# Tuning a minibinder against a bacterial MIP18 family-like protein

The starting design is a helical minibinder of 79 residues, modelled against a bacterial MIP18 family-like domain-containing protein.

Target: MKEDYSSLEDRIVSVLKRIYDPEIPVDIYELGLIYDIQVFHEKEVKIVMTLTTSNCPVADSLPIKVKEKVQSIEGIKKVDVILTFDPPWSREFMSEEARLELGML

Starting design: MSALERRLEEDRRAFRAVERVIYERALEEYERAGLPLEERVRRFRRRLERLAARFSPEMARYIPEYEAEFRRELARRAR

In silico complex, binder last:
Amino acid sequence: MKEDYSSLEDRIVSVLKRIYDPEIPVDIYELGLIYDIQVFHEKEVKIVMTLTTSNCPVADSLPIKVKEKVQSIEGIKKVDVILTFDPPWSREFMSEEARLELGML
Amino acid sequence: MSALERRLEEDRRAFRAVERVIYERALEEYERAGLPLEERVRRFRRRLERLAARFSPEMARYIPEYEAEFRRELARRAR
């Protein structure tokens, strides 16, 4: 049976949309904190993410929460979360919907 | 330049910045996985389509150019 990783990626995105930044009332996916999601053959997942600032006090806890929430998805064996500040986040990384919701047109 | 054109250019620069993360990772990951060239290009394009959907529909217009860059780099490395 061939596996279809597109539906697993959709479930990962759904989970990420339930995780919120502590300061901006937008989920971390729409906020643009997720740079990349890769699903591998063995149901291993890598997530490349950033934070709104490099000196954010939740720098240790938010990546851990992401890992825990994504790993709770049935069928996923392992989740690696890679924190990067290259490129540094900027508000232009927010989705169009998030920018409209926050009044940033 | 109009306000709309400036906004679209800012969005394009942001989209490109994140696309570079995907580009570098895809080059390494697909090589390590030993995927055939057309499979690598197909997977790369799909990751860009998801990224563009998060930004705005207008960003999809850049995907053919970025895909072509990726294909050219794959060809260069195969030599």

The binder's first helix lays Ala14, Ala17, Val18 and Val21 across a largely nonpolar patch formed by target Tyr35, Pro87 and Phe93. Its second helix presents Arg46, Arg47 and Arg50 to target Glu9, Asp36 and Asp10, respectively, while binder Arg54 and Phe55 lie near target Phe93.

Every structure and every effect on binding described here is computed, not measured. Each round alters the incumbent, the best design so far, and is compared with it.

## Round 1: p.Arg7Val

This substitution is expected to leave affinity essentially unchanged. Binder Arg7, in the first helix, lies near the like-charged target Arg99. Valine removes that pairing but makes no lasting contact, which suggests that the repulsion costs little. The starting design remains the incumbent.

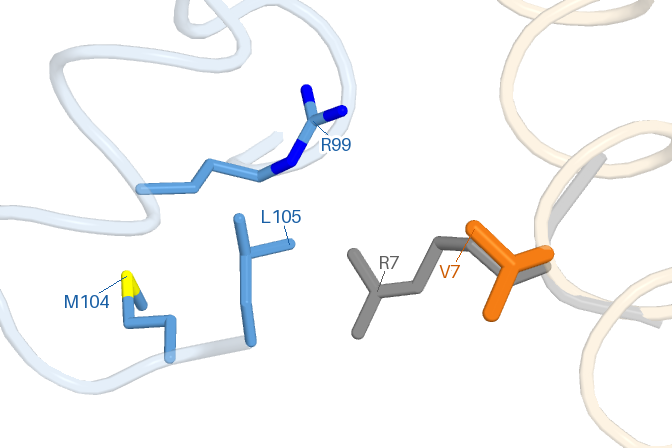
Binder p.Arg7Val near target Arg99, Met104 and Leu105, with the old side chain gray, the new one orange and target residues blue. In every panel, a dashed line is a polar contact in that particular model; the text goes by what most predictions agree on, which may be fewer bonds.

## Round 2: p.Ala17Trp

The change is expected to reduce affinity sharply, and it is dropped. Binder Ala17 rests on target Pro87, and tryptophan reaches target Phe93 as well. Elsewhere, binder Arg54 gains contacts with target Gly32 and Ile34, but binder Arg25 loses its salt bridge to target Asp36. The bulky ring may be forcing the helix to sit differently.

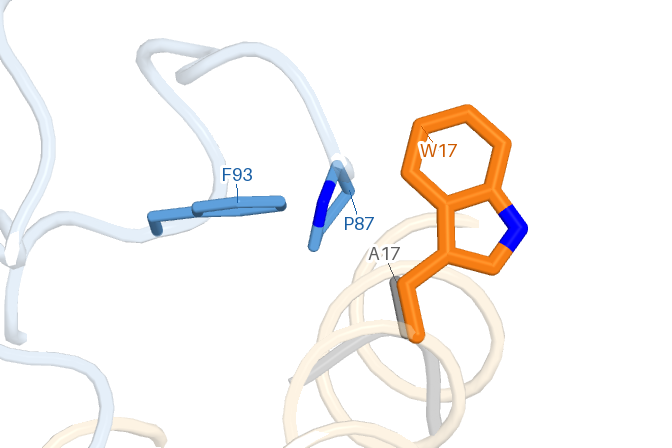
Binder p.Ala17Trp with target Pro87 and Phe93.

## Round 3: p.Tyr30Met

Methionine here is expected to enhance affinity greatly, and this variant becomes the incumbent. Binder Tyr30, late in the first helix, only grazes target Gln38, and Met30 has no persistent target contact.

The differences lie elsewhere. Binder Val21 now meets target Val48, binder Glu29 hydrogen-bonds to target Gln38, and binder Arg54 rests on target Gly32. Binder Arg25 gives up its bridge to target Asp36, and binder Arg50 its packing against target Glu9. Removing the ring may let the helix settle better, an indirect effect.

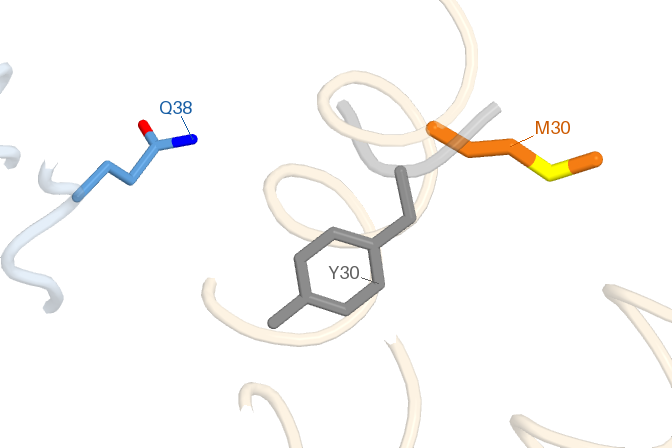
Binder p.Tyr30Met beside target Gln38.

## Round 4: p.Ala17Phe

Phenylalanine is expected to hurt binding, so binder Ala17 stays. Like tryptophan, it extends the contact from target Pro87 to Phe93. Both aromatic residues add contact yet fare worse, suggesting that this spot has little room for a large, rigid ring.

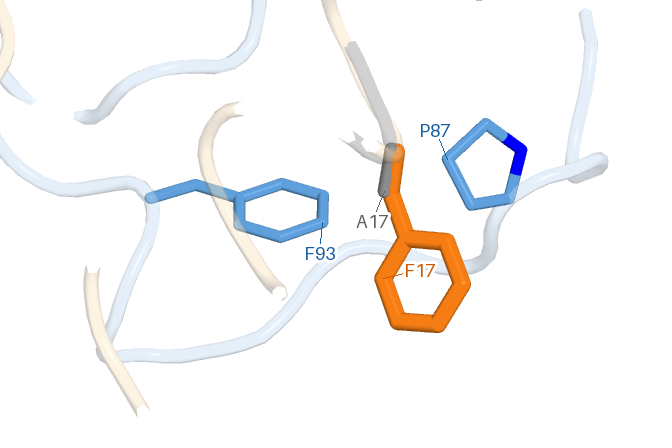
Binder p.Ala17Phe with target Pro87 and Phe93.

## Round 5: p.Asp11Glu + p.Ala33Leu

Together these are expected to make little difference, and neither is kept. Lengthening binder Asp11 to glutamate loses its salt bridge to target Arg99, while binder Leu33, in the loop after the first helix, reaches target Phe40 as alanine did not. Binder Arg43 gains a hydrogen bond to the backbone of target Val39, but binder Arg54 and Phe55 lose packing on target Gly32 and Phe93. Gains and losses may cancel.

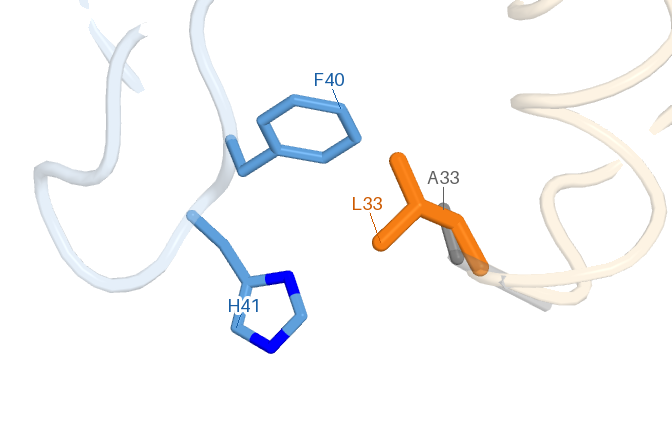
Binder p.Ala33Leu near target Phe40 and His41.

## Round 6: p.Arg50Asn + p.Phe55Trp

This pair is expected to reduce affinity substantially and is discarded. Binder Arg50 forms a salt bridge with target Asp10 and lies against target Val13; the short, neutral asparagine offers just a hydrogen bond to target Glu9. Binder Trp55 keeps phenylalanine's packing on target Phe93 and adds hydrogen bonds to the backbone of target Phe93 and Glu96. Binder Ala14 and Arg54 also lose some packing. The missing charge is a plausible cause, though the two substitutions cannot be separated here.

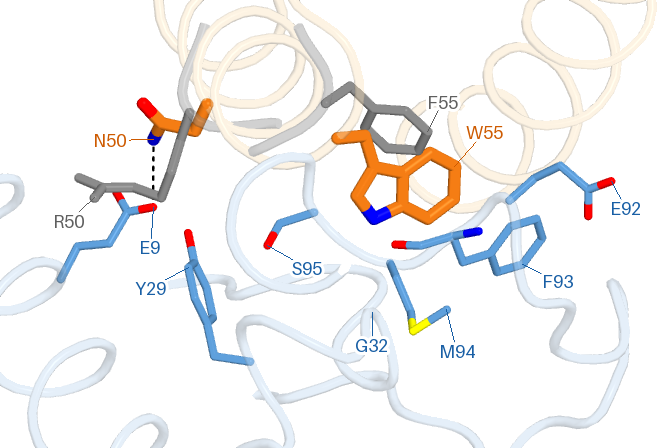
Binder p.Arg50Asn + p.Phe55Trp with target residues including Glu9, Tyr29 and Phe93.

## Round 7: p.Ala14Met + p.Arg46Tyr

The combination is expected to hurt binding badly, so the incumbent stands. Binder Met14 touches the same target residues as alanine, Glu92 and Phe93, despite its extra bulk. Binder Tyr46 rests on target Glu9 but cannot reproduce arginine's salt bridge to it. The bridge from binder Asp11 to target Arg99 also disappears. Crowding, lost charge or both could be responsible.

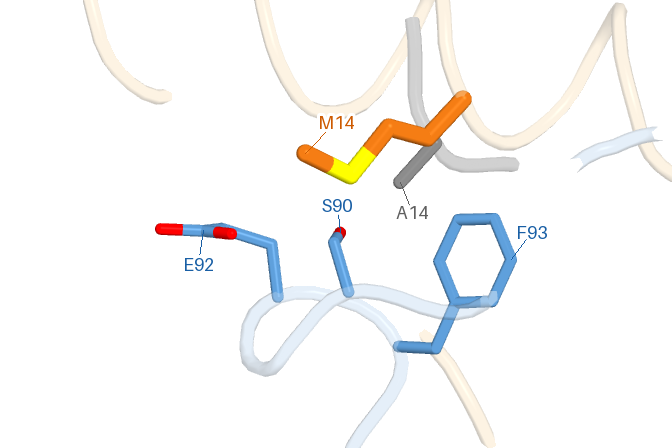
Binder p.Ala14Met with target Ser90, Glu92 and Phe93.

## Round 8: p.Arg50Gln

This substitution is expected to reduce affinity and is not retained. Binder Gln50 loses arginine's bridge to target Asp10 and only brushes target Glu9, Val13, Tyr29 and Ile37. Binder Arg54 also leaves target Gly32. Read alongside round 6, this suggests that the acidic target helix favors a long, positive side chain over a neutral amide.

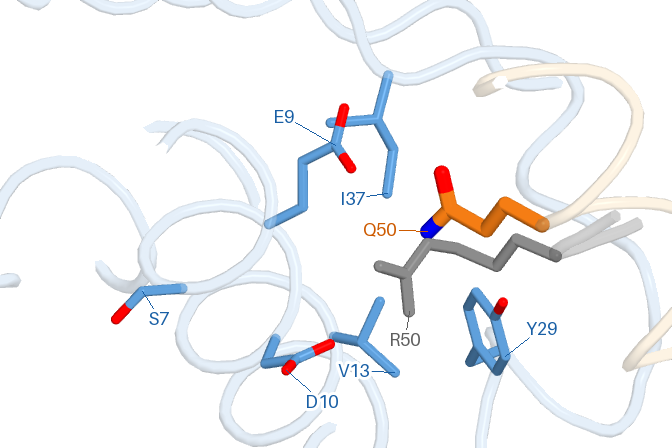
Binder p.Arg50Gln with target residues including Glu9, Asp10 and Val13.

## Round 9: p.Arg43Gly + p.Phe55Ile

These substitutions are expected to enhance affinity, and both join Met30 in the new incumbent. In the binder's second helix, Arg43 has only a marginal contact with target Val39, and glycine has no steady one. Binder Ile55 trades phenylalanine's packing on target Phe93 for glancing contacts with target Phe93, Glu96 and Arg99. Binder Ala17 also comes away from target Pro87. The contacts do not explain the gain, and neither substitution can be credited alone.

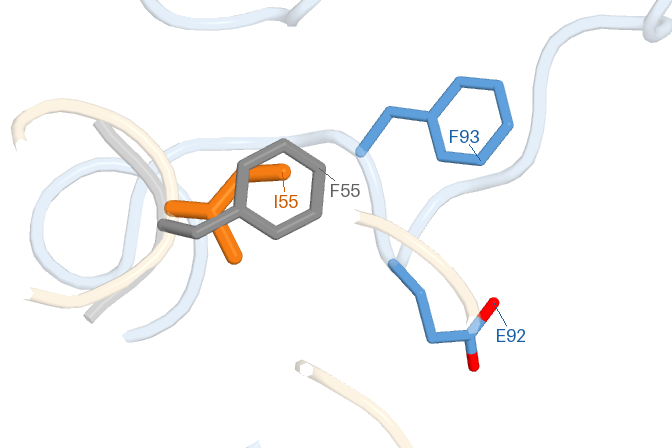
Binder p.Phe55Ile near target Glu92 and Phe93.

## Round 10: p.Ala17Leu + p.Glu24Arg

Predicted affinity stays about level, and the pair is set aside. Binder Ala17 now rests on target Phe93, and leucine adds target Pro87. Binder position 24, also in the first helix, holds no steady contact with either charge. Binder Arg32 loses a salt bridge to target Glu44, and binder Arg46 its contact with target Ser6. Leucine appears easier to accommodate than the aromatic rings, although it is not tested alone.

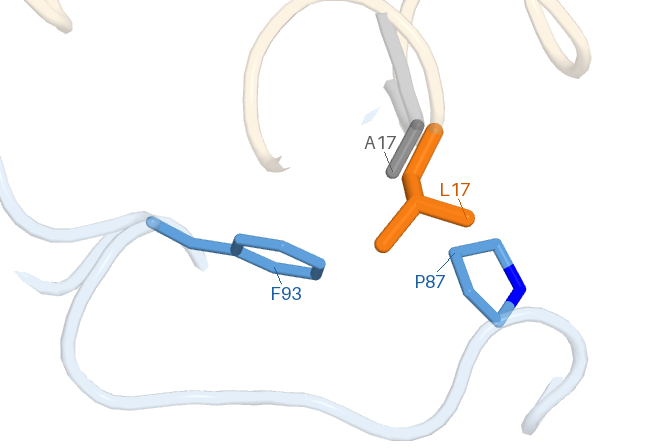
Binder p.Ala17Leu with target Pro87 and Phe93.

## Round 11: p.Arg47Asp

This charge reversal is expected to hurt binding severely and is rejected. Binder Arg47 forms a salt bridge with Asp36 on a target strand. Aspartate would set one negative charge against another, a likely reason for the result. The variant yields no reliable bound arrangement, so its contacts cannot be read.

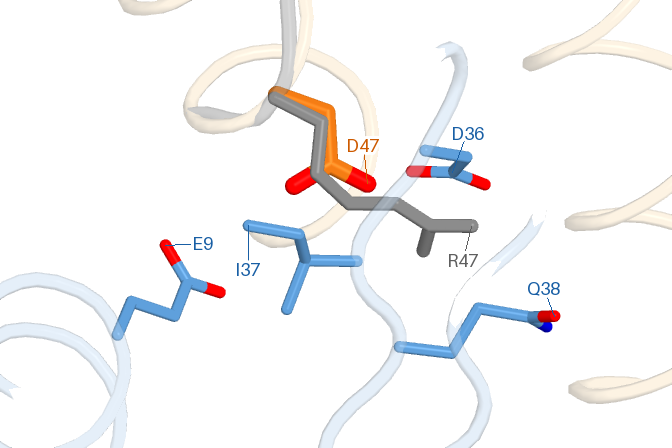
Binder p.Arg47Asp, laid onto the incumbent's pose, with target Glu9, Asp36, Ile37 and Gln38.

## Round 12: p.Val18Ala + p.Arg47Lys

The pair is expected to reduce affinity steeply, and both are dropped. Binder Val18 nestles against target Tyr35 and Phe93, whereas alanine scarcely reaches Phe93. Binder Lys47 preserves the bridge to target Asp36 and adds a hydrogen bond to the backbone of target Ile37. However, binder Arg32 and Arg46 lose their salt bridges, and binder Arg50 leaves target Val13. Lost hydrophobic packing is a reasonable explanation, but lysine may share the blame.

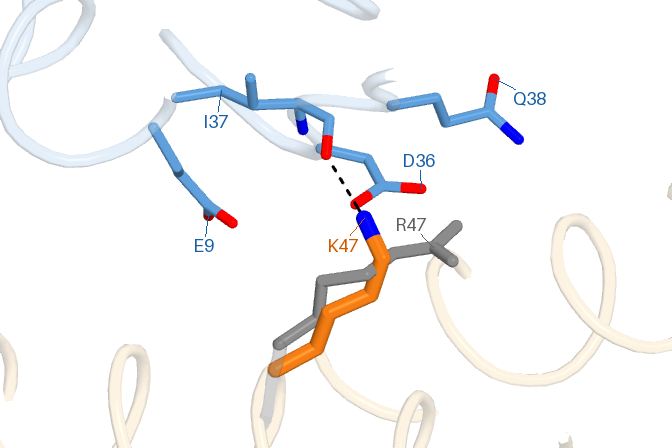
Binder p.Arg47Lys with target Glu9, Asp36, Ile37 and Gln38.

## Round 13: p.Ala14Met + p.Arg25Val

These changes are expected to hurt binding greatly, leaving the incumbent in place. Binder Ala14 fits against target Glu92 and Phe93. Binder Arg25 hydrogen-bonds to target Gln38 and lies along it and target Val48, despite the positive target Lys46 nearby. Valine has neither that reach nor a side-chain hydrogen-bond donor. The variant cannot be placed on the target with confidence. Met14 appears in another large predicted loss in round 7, but never alone.

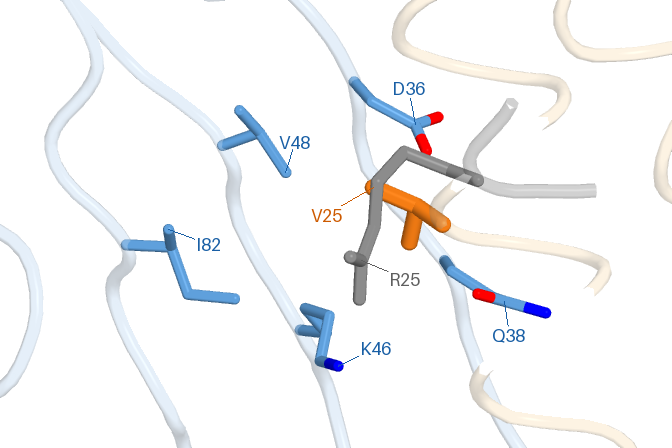
Binder p.Arg25Val with target residues including Gln38, Lys46 and Val48.

## Round 14: p.Tyr66Phe

Removing this hydroxyl is expected to have little effect on affinity. Binder position 66 lies in the third helix, and neither ring makes a stable contact with the target, which fits the outcome. Tyrosine stays.

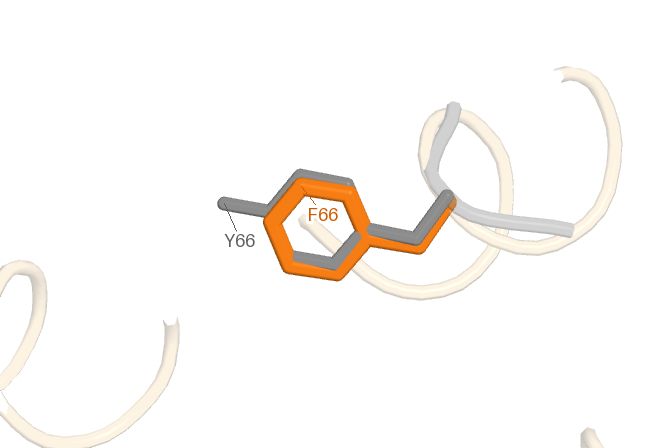
Binder p.Tyr66Phe, with no target residue close enough to draw.

## Round 15: p.Asp11Glu + p.Glu24Arg

No appreciable change in affinity is expected, and neither is adopted. This time binder Glu11 keeps aspartate's bridge to target Arg99 and also packs against it. Binder Arg24 just skims target Asp86, where glutamate had no steady contact, and binder Arg32 loses its bridge to target Glu44. Designs with Glu11 fare similarly with or without the Arg99 bridge, hinting that it contributes little.

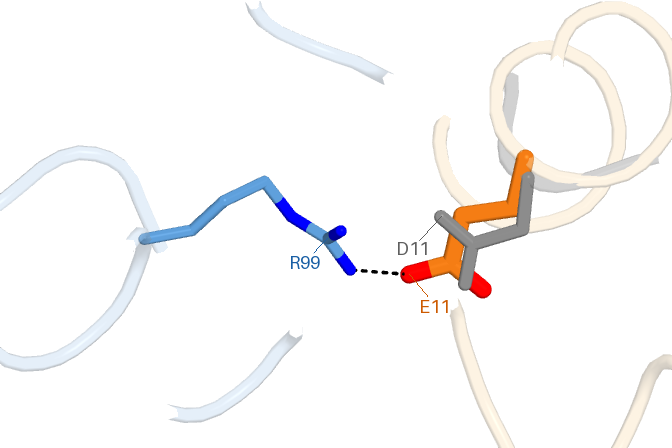
Binder p.Asp11Glu beside target Arg99.

## Round 16: p.Arg7Asn + p.Arg54Glu

This pair is expected to reduce affinity heavily and is not carried forward. Binder Asn7 removes the like-charge pairing with target Arg99 and makes no lasting contact. Binder Arg54 lies across target Tyr29, Gly32 and Ser95 and hydrogen-bonds to the backbone of target Phe93. Glutamate keeps only Tyr29 and brings its negative charge near target Glu30. Binder Arg25 also loses target Gln38. Since position 7 tolerates valine, position 54 is the likelier cause, though it is not isolated.

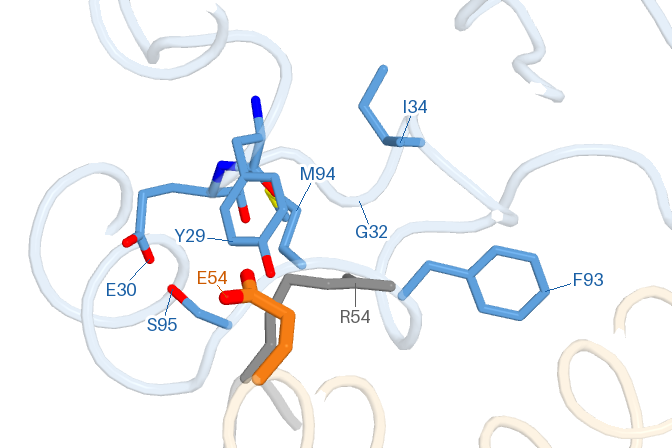
Binder p.Arg54Glu with target residues including Tyr29, Glu30, Gly32 and Phe93.

## The final design

The best design is the incumbent from round 9, carrying p.Tyr30Met + p.Arg43Gly + p.Phe55Ile. It is expected to bind far better than the starting design, and its interface is predicted with confidence.

Final design: MSALERRLEEDRRAFRAVERVIYERALEEMERAGLPLEERVRGFRRRLERLAARISPEMARYIPEYEAEFRRELARRAR

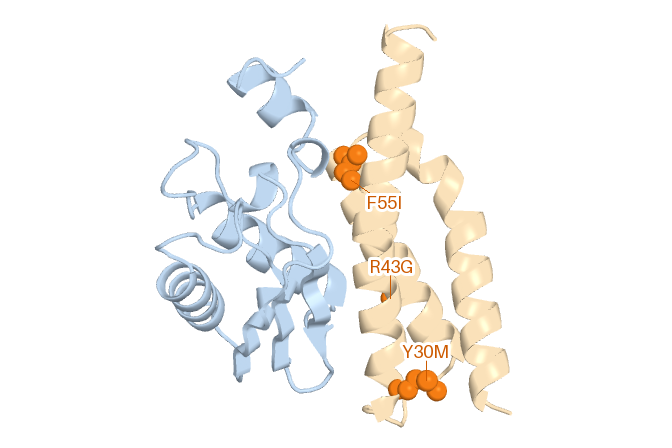
The final complex, with the target pale blue, the binder pale orange and the side chains that differ from the start as orange spheres.

## What this target wants

The predictions favor compact, nonpolar side chains over target Tyr35 and Phe93: binder Ala14, Ala17, Val18 and Val21. They disfavor aromatic rings at binder position 17 and, on evidence from paired substitutions only, enlarging position 14 or shrinking position 18.

Around that patch they favor long, positive side chains. The clearest cases are binder Arg47 facing target Asp36 and binder Arg50 facing target Glu9 and Asp10. Paired substitutions also support keeping binder Arg46 at target Glu9, binder Arg25 at target Gln38, and binder Arg54 between target Tyr29 and Phe93. Acidic or neutral replacements at these positions are best avoided.

At the margins, the predictions favor binder Met30 over tyrosine, and Gly43 with Ile55 as a pair, although none of these grips the target. Binder positions 7, 11, 24 and 66 appear tolerant of the changes tried in the neutral rounds. Across this surface, an added contact does not by itself mean higher predicted affinity.